Student: How does a small protein hold on to a surface where oily side chains lie among polar groups? Covering the former displaces water, but burying the latter is costly unless they find new partners. Our target is a methyltransferase family protein from Cytobacillus, possibly a single domain of it, and our design is a 93-residue minibinder.

The target sequence is: MQRGNDTINGWTIDLLKIEENDVLLEVGISNGSTLNRIVNNTRVGKIWGLDLSNEMIKEAKKKNKKYIEDGFVELHKGNIISLPYTDSVFDKVLSVHTLYFWTDINQGFSEIHRVLKPGGKLFLSITINHKWKKCEGQKALIYYTQTR

The starting design is: DSVSEVSLFDAVDYKQIILFMKAILEAFKEEAKDADEEELEQMLKFLKNILKFLENVEKKLEEDKDADPEDIREVRELIKEVEELIKEVERKL

Tutor: Every structure and binding outcome we discuss is a computed prediction, not a measurement. At the start, the binder's first helix lies against target residues including L124, I126 and I128, and its second against the target's Y100, I105 and N106. Each round mutates the best design so far, the incumbent, and is judged against it.

Student: Does A11G+V12Y+I50V favour predicted binding or disfavour it?

Tutor: It favours it, and all three mutations carry forward. Neither A11 nor V12 in the binder's loop has a steady contact, whereas G11 grazes the target's Q146 and Y12 brushes its F109 and Y143. In helix 2, the shorter V50 loosens the packing against target I105. Tyrosine's longer reach may help, but its effect isn't isolated.

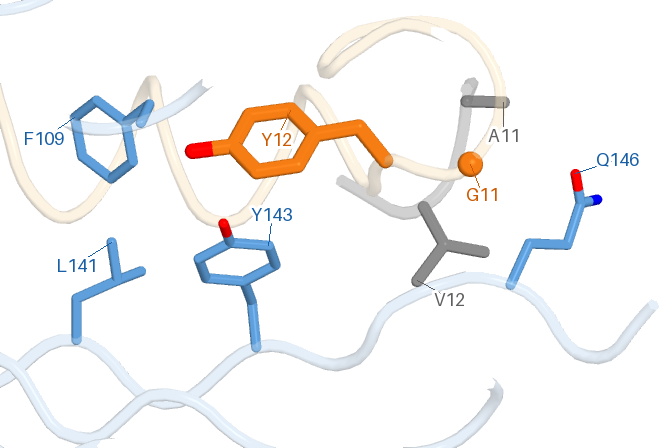
A11G and V12Y, with old side chains in gray, new ones in orange and target F109, L141, Y143 and Q146 in blue. Throughout, dashed lines are the polar contacts of just the one model drawn; the text counts only contacts that most of the models share.

Student: Could D36E+F46L+N49W boost the predicted affinity?

Tutor: No, it likely reduces it sharply, so the incumbent stays. In helix 2, F46 rests on target L99 and Y100, and N49 hydrogen-bonds to the target backbone at W102 and I105. The binder's loop residue D36 has no lasting partner. The variant cannot be placed reliably, but I suspect leucine covers less surface and bulky tryptophan cannot reproduce the small amide's bonds.

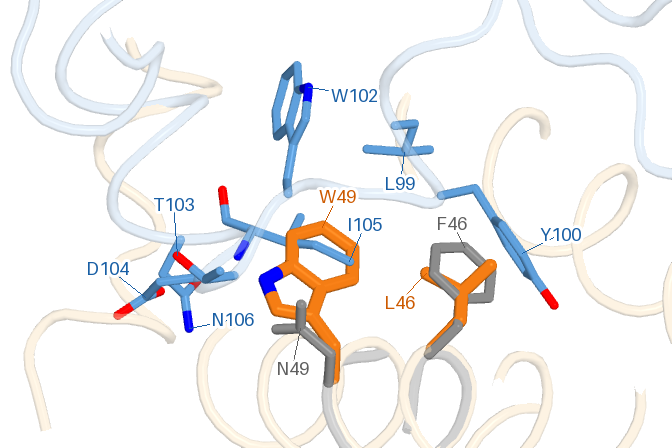
N49W and F46L beside target L99, Y100, W102 and I105.

Student: Can the L8P+Q16A+K52R variant be expected to out-bind the incumbent?

Tutor: Yes, it can, and it takes over. In the loop, L8 lies against target F109 and Y143, while P8 only skims target H113. In helix 1, A16 gives up glutamine's light contacts with target L141, I142 and Y143. In helix 2, K52 grazes target D104 and N106, while R52 hydrogen-bonds to N106 through its own backbone. That bond, or a loop stiffened by proline, might outweigh the lost packing.

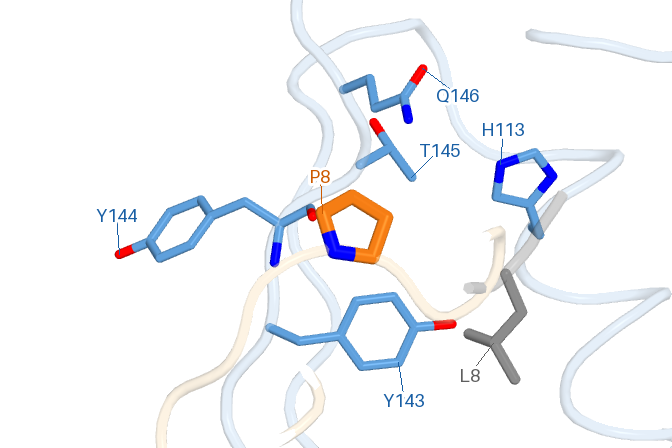
L8P with target H113, Y143, Y144, T145 and Q146.

Student: True or false: V6A+D36V+Q42T is predicted to bind less tightly than the incumbent.

Tutor: False; predicted binding is roughly equal, and the mutations are dropped. In the binder's loops, A6 gains a faint contact with target Y144, and position 36 still has none. In helix 2, T42 sits against target Y100 as glutamine does. The salt bridge from binder E39 to target K131 disappears, which suggests it is dispensable.

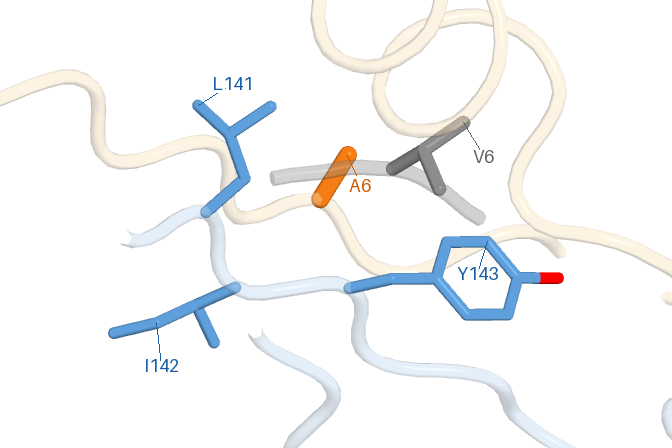
V6A with target L141, I142 and Y143.

Student: After P8N+I24L, does predicted binding go down?

Tutor: Yes, it goes down, so neither is kept. In the loop, N8 loses proline's slight touch on target H113. In helix 1, L24 meets target I126 just as isoleucine does, while elsewhere binder N49 slips off target D104. A looser loop or leucine's different branching could be responsible.

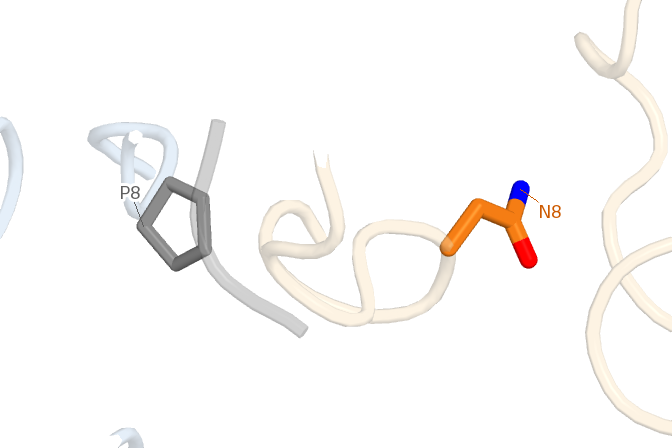
P8N, with no target residue near enough to draw.

Student: Does F20R+E39V+F46W favour binding in the predictions, or disfavour it?

Tutor: It strongly disfavours it, and the incumbent stands. F20 in helix 1 nestles among target L99, L124, I126 and L141, an oily setting ill suited to arginine's charge. In helix 2, valine cannot make E39's salt bridge to target K131, and tryptophan may crowd F46's place on target L99 and Y100. These are inferences, since the variant has no dependable pose.

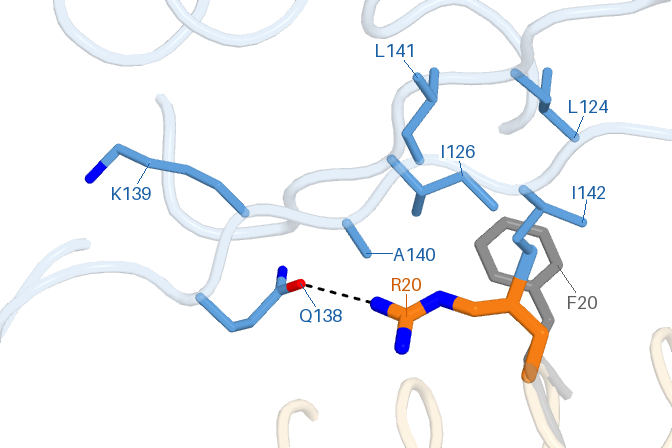
F20R with target L124, I126, L141 and I142.

Student: Could S2T+Y12W+E30Q raise the computed affinity?

Tutor: No, binding likely stays level, and nothing carries forward. In this incumbent the loop's Y12 has no steady partner, whereas W12 spreads over target F109, I112, H113, L122 and T145 through T147. Binder position 2 stays unengaged, and Q30 in helix 1 loses glutamate's glancing contact with target W132. The contacts don't explain why so much new packing brings no gain.

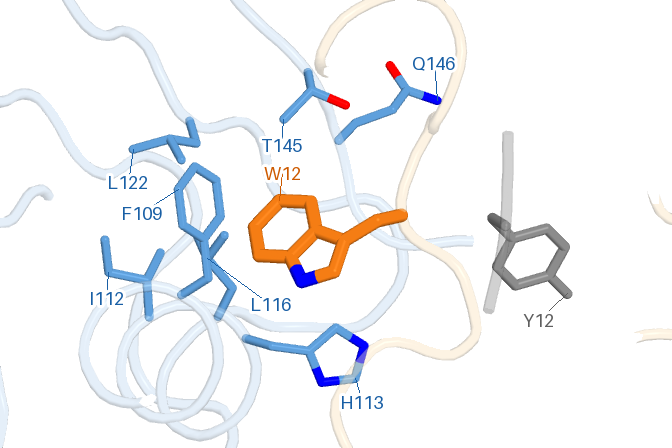
Y12W with target F109, I112, H113, L122, T145 and Q146.

Student: Can D10A+M21F out-bind the incumbent in the predictions?

Tutor: Yes, it can, and both mutations are kept. Loop position 10 has no stable contact before or after. In helix 1, F21 just reaches target I105, which methionine does not. The binder also shifts, and its N49 stops resting on target D104. The ring might settle the helices differently, or removing a charge might help, but these small contact changes leave the cause unclear.

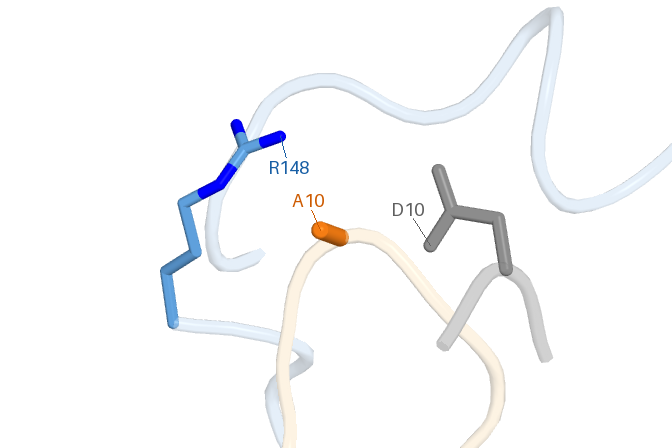
D10A with target R148.

Student: True or false: F53V+N56E has weaker modelled binding than the incumbent.

Tutor: True, far weaker, so it is discarded. In helix 2, F53 covers target I105, N106 and F109, while N56 lies against N106 and hydrogen-bonds to it. No trustworthy arrangement emerges for the variant. Valine probably lacks the ring's reach, and glutamate replaces a neutral amide with a longer, charged group that cannot donate a hydrogen bond.

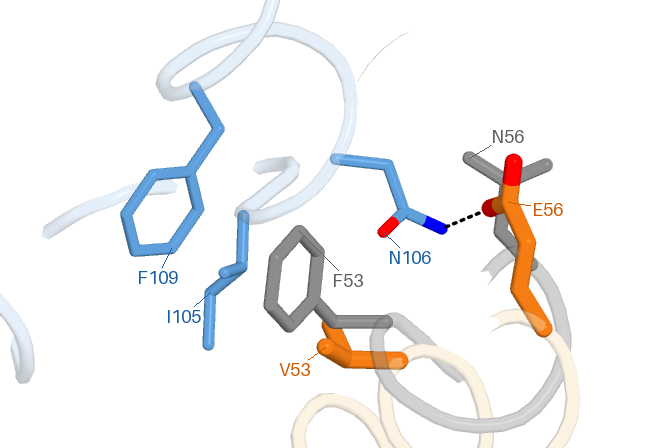
F53V and N56E with target I105, N106 and F109.

Student: With F28K+F53V, is binding expected to fall?

Tutor: Yes, steeply, and the incumbent remains. F28 in helix 1 spans target Y100 and I128, but K28 keeps only Y100. In helix 2, V53 holds target I105 and N106 but loses F109, and the binder shifts. Each helix gives up an aromatic ring, which plausibly leaves oily surface uncovered.

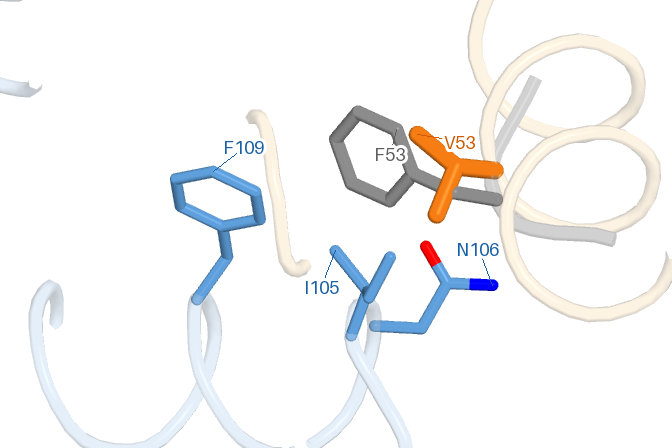
F53V beside target I105, N106 and F109.

Student: Does S2N+F53V help or hinder predicted binding?

Tutor: It hinders it, and neither mutation stays. Loop position 2 remains out of contact. V53 retains target I105 but loses N106 and F109. In the shifted pose, binder Q42 gains a hydrogen bond to the backbone of target Y100, and binder N49 regains target D104, apparently without making up the loss. The missing ring is the likelier cause, and the milder drop hints that F28K adds harm in the previous round.

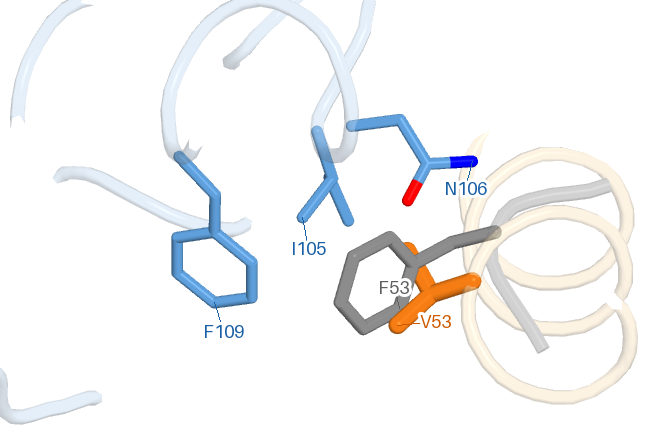
F53V and the target's I105, N106 and F109.

Student: Could A23V+F28K+F53V strengthen modelled binding?

Tutor: No, it likely weakens it greatly, and we keep the incumbent. A23 in helix 1 has no steady contact to lose, but the other mutations again remove the rings lying on target Y100 and I128 and on target I105, N106 and F109. The variant's placement is too uncertain to show what V23 does.

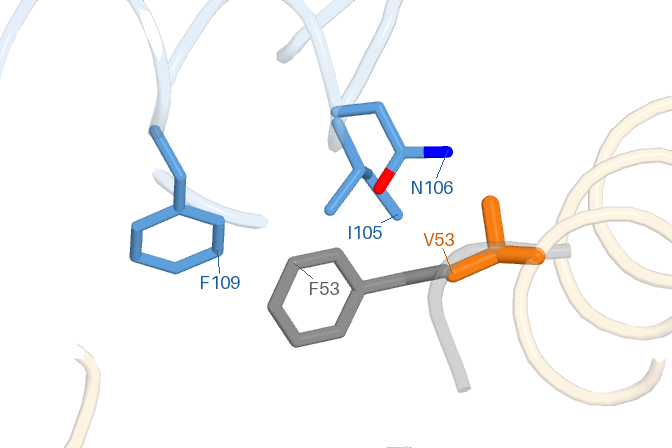
F53V shown with target I105, N106 and F109.

Student: Can F28K+F53V+N56E be expected to out-bind the incumbent?

Tutor: No, it falls far short and is set aside. It removes the same rings, along with the binder amide that hydrogen-bonds to target N106. No convincing complex is predicted, consistent with both helices losing their footing, though the individual costs cannot be separated.

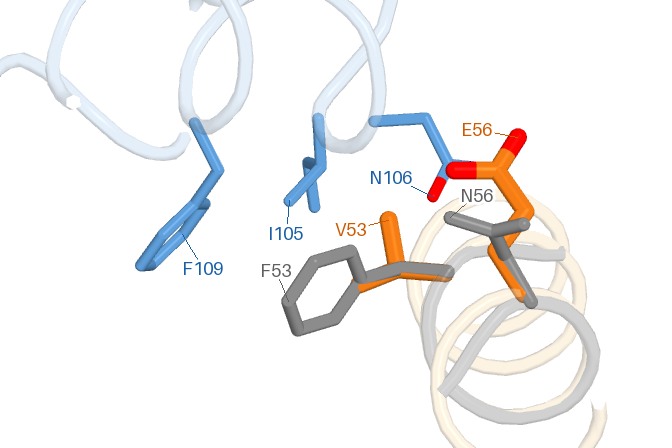
F53V and N56E beside target I105, N106 and F109.

Student: True or false: L19G+D34S is computed to bind less tightly than the incumbent.

Tutor: False; they come out about equal, so the incumbent stays. Both positions lie in helix 1. Neither L19 nor G19 engages the target, and S34 loses aspartate's marginal contact with target K131. Elsewhere, binder Y12 and I17 settle onto target Y143, and binder I24 onto target K139. Those gains may offset glycine's tendency to destabilise a helix.

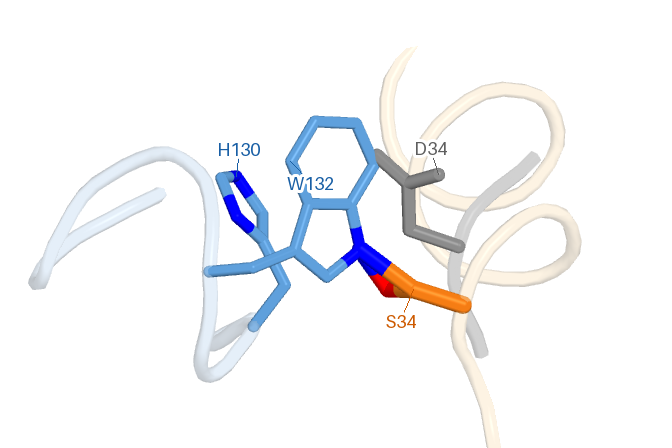
D34S with target H130 and W132.

Student: After F9Y+F53S, does the predicted affinity drop?

Tutor: No, it stays level, and the incumbent is unchanged. Unlike F9, the loop's Y9 leans on target R114. S53 loses the ring's packing, but its backbone hydrogen-bonds to target N106. The binder moves, so that its Y12, D13 and A16 meet target S110, H113 and F109 respectively, while its F20, I24 and A27 leave target L99, I126 and I128. So F53 can be replaced in this setting, perhaps because another residue covers F109 in the new pose.

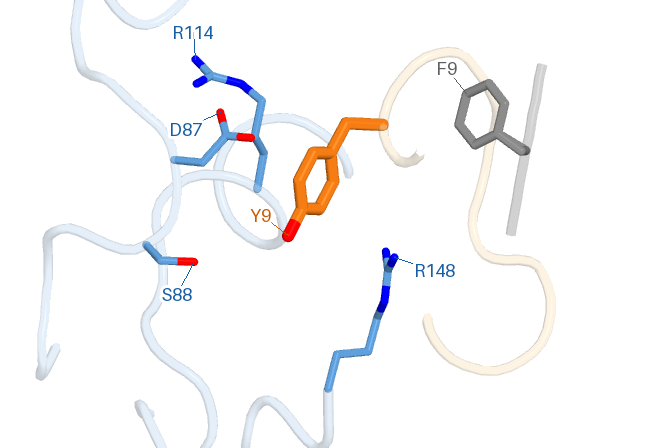
F9Y with target D87, S88, R114 and R148.

Student: Does L19Q+A35W favour or disfavour computed binding?

Tutor: Neither, it seems, and they are not adopted. Position 19 in helix 1 still has no partner. In the loop, W35 brushes target I128 and N129, which alanine does not, and binder E39 gains packing against target K131. These contacts may be too peripheral to matter.

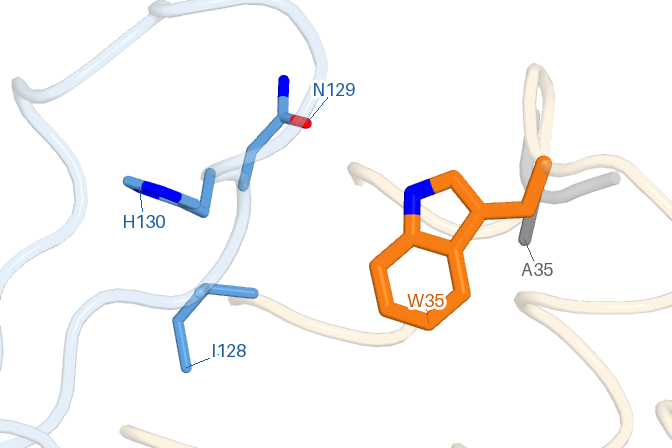
A35W with target I128, N129 and H130.

Student: Could A10S+A16F+N49Y boost the expected affinity?

Tutor: No, it likely lowers it severely, and the incumbent holds. The loop's A10 has no steady contact, and A16 in helix 1 only grazes target Y143, but N49 in helix 2 bonds to the backbone of target W102 and I105. The variant has no reliable pose. As with N49W, an aromatic ring probably cannot stand in for that amide, although crowding by binder F16 could also contribute.

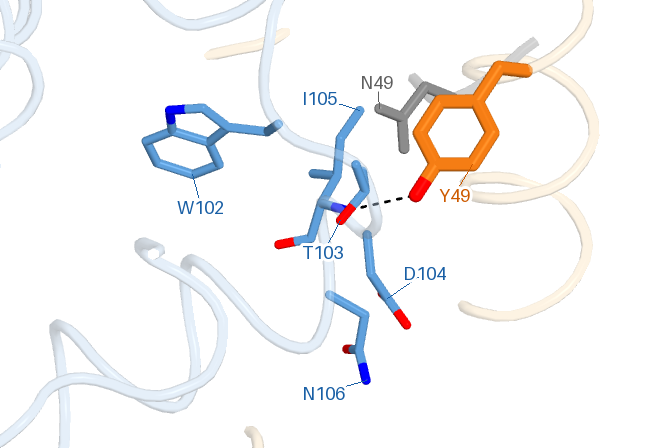
N49Y with target W102, T103, D104, I105 and N106.

Student: Can F20Y+N56Q beat the incumbent's predicted binding?

Tutor: No, it falls far short and is not kept. In helix 1, Y20 retains target L99, L124 and I126 but trades L141 and I142 for A140. In helix 2, Q56 still touches target N106 but loses the hydrogen bond. The pose shifts, bringing binder P8 onto target S110 and letting binder Y12 bond to the backbone of target F109. A hydroxyl in an oily patch may be costly, as may an amide placed one carbon farther out.

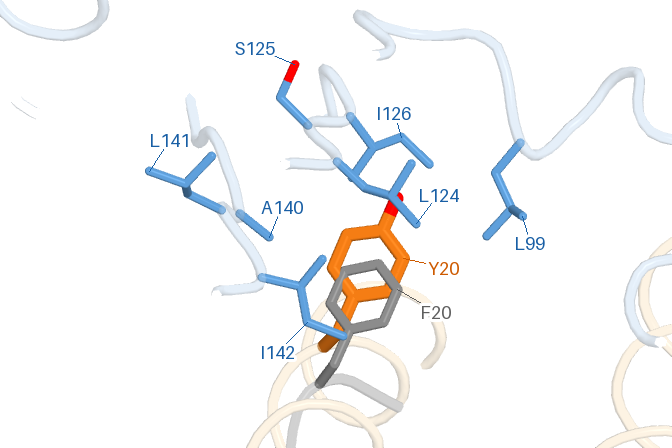
F20Y with target L99, L124, I126, A140, L141 and I142.

Student: Which design comes out best overall?

Tutor: The one carrying L8P+D10A+A11G+V12Y+Q16A+M21F+I50V+K52R. It is predicted to bind far better than the starting design, and its interface is modelled with confidence.

Its sequence is: DSVSEVSPFAGYDYKAIILFFKAILEAFKEEAKDADEEELEQMLKFLKNVLRFLENVEKKLEEDKDADPEDIREVRELIKEVEELIKEVERKL

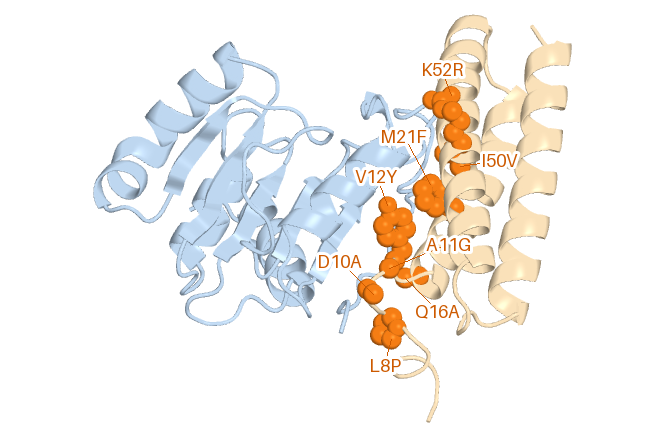
The whole final complex, with the target pale blue, the binder pale orange and side chains that differ from the start as orange spheres.

Student: So what does this target want from a binder?

Tutor: The predictions favour a broad hydrophobic face with short amides beside it. On the binder, F20 covers the target patch around L99, L124 and I126, F28 spans target Y100 and I128, F46 meets target L99, Y100 and I105, and F53 reaches target I105, N106 and F109. The binder's aliphatic I24 and A27 fill in near target I128, and its Y12 rests on target F109 and H113.

For polar partners, they favour asparagine at binder position 49, bonding to the target backbone at W102 and I105, and at 56, bonding to target N106. The backbone of binder R52 also bonds to N106, and binder E31 to target H130.

They argue against charge or a hydroxyl at binder position 20, lysine at 28, resizing 46, aromatics at 49, valine at 53 and longer side chains at 56, though each of these appears only alongside other mutations. Serine at 53 merely ties, in a different pose, and extra contacts alone promise nothing. Every predicted gain leaves those phenylalanines and asparagines intact and adjusts the residues around them.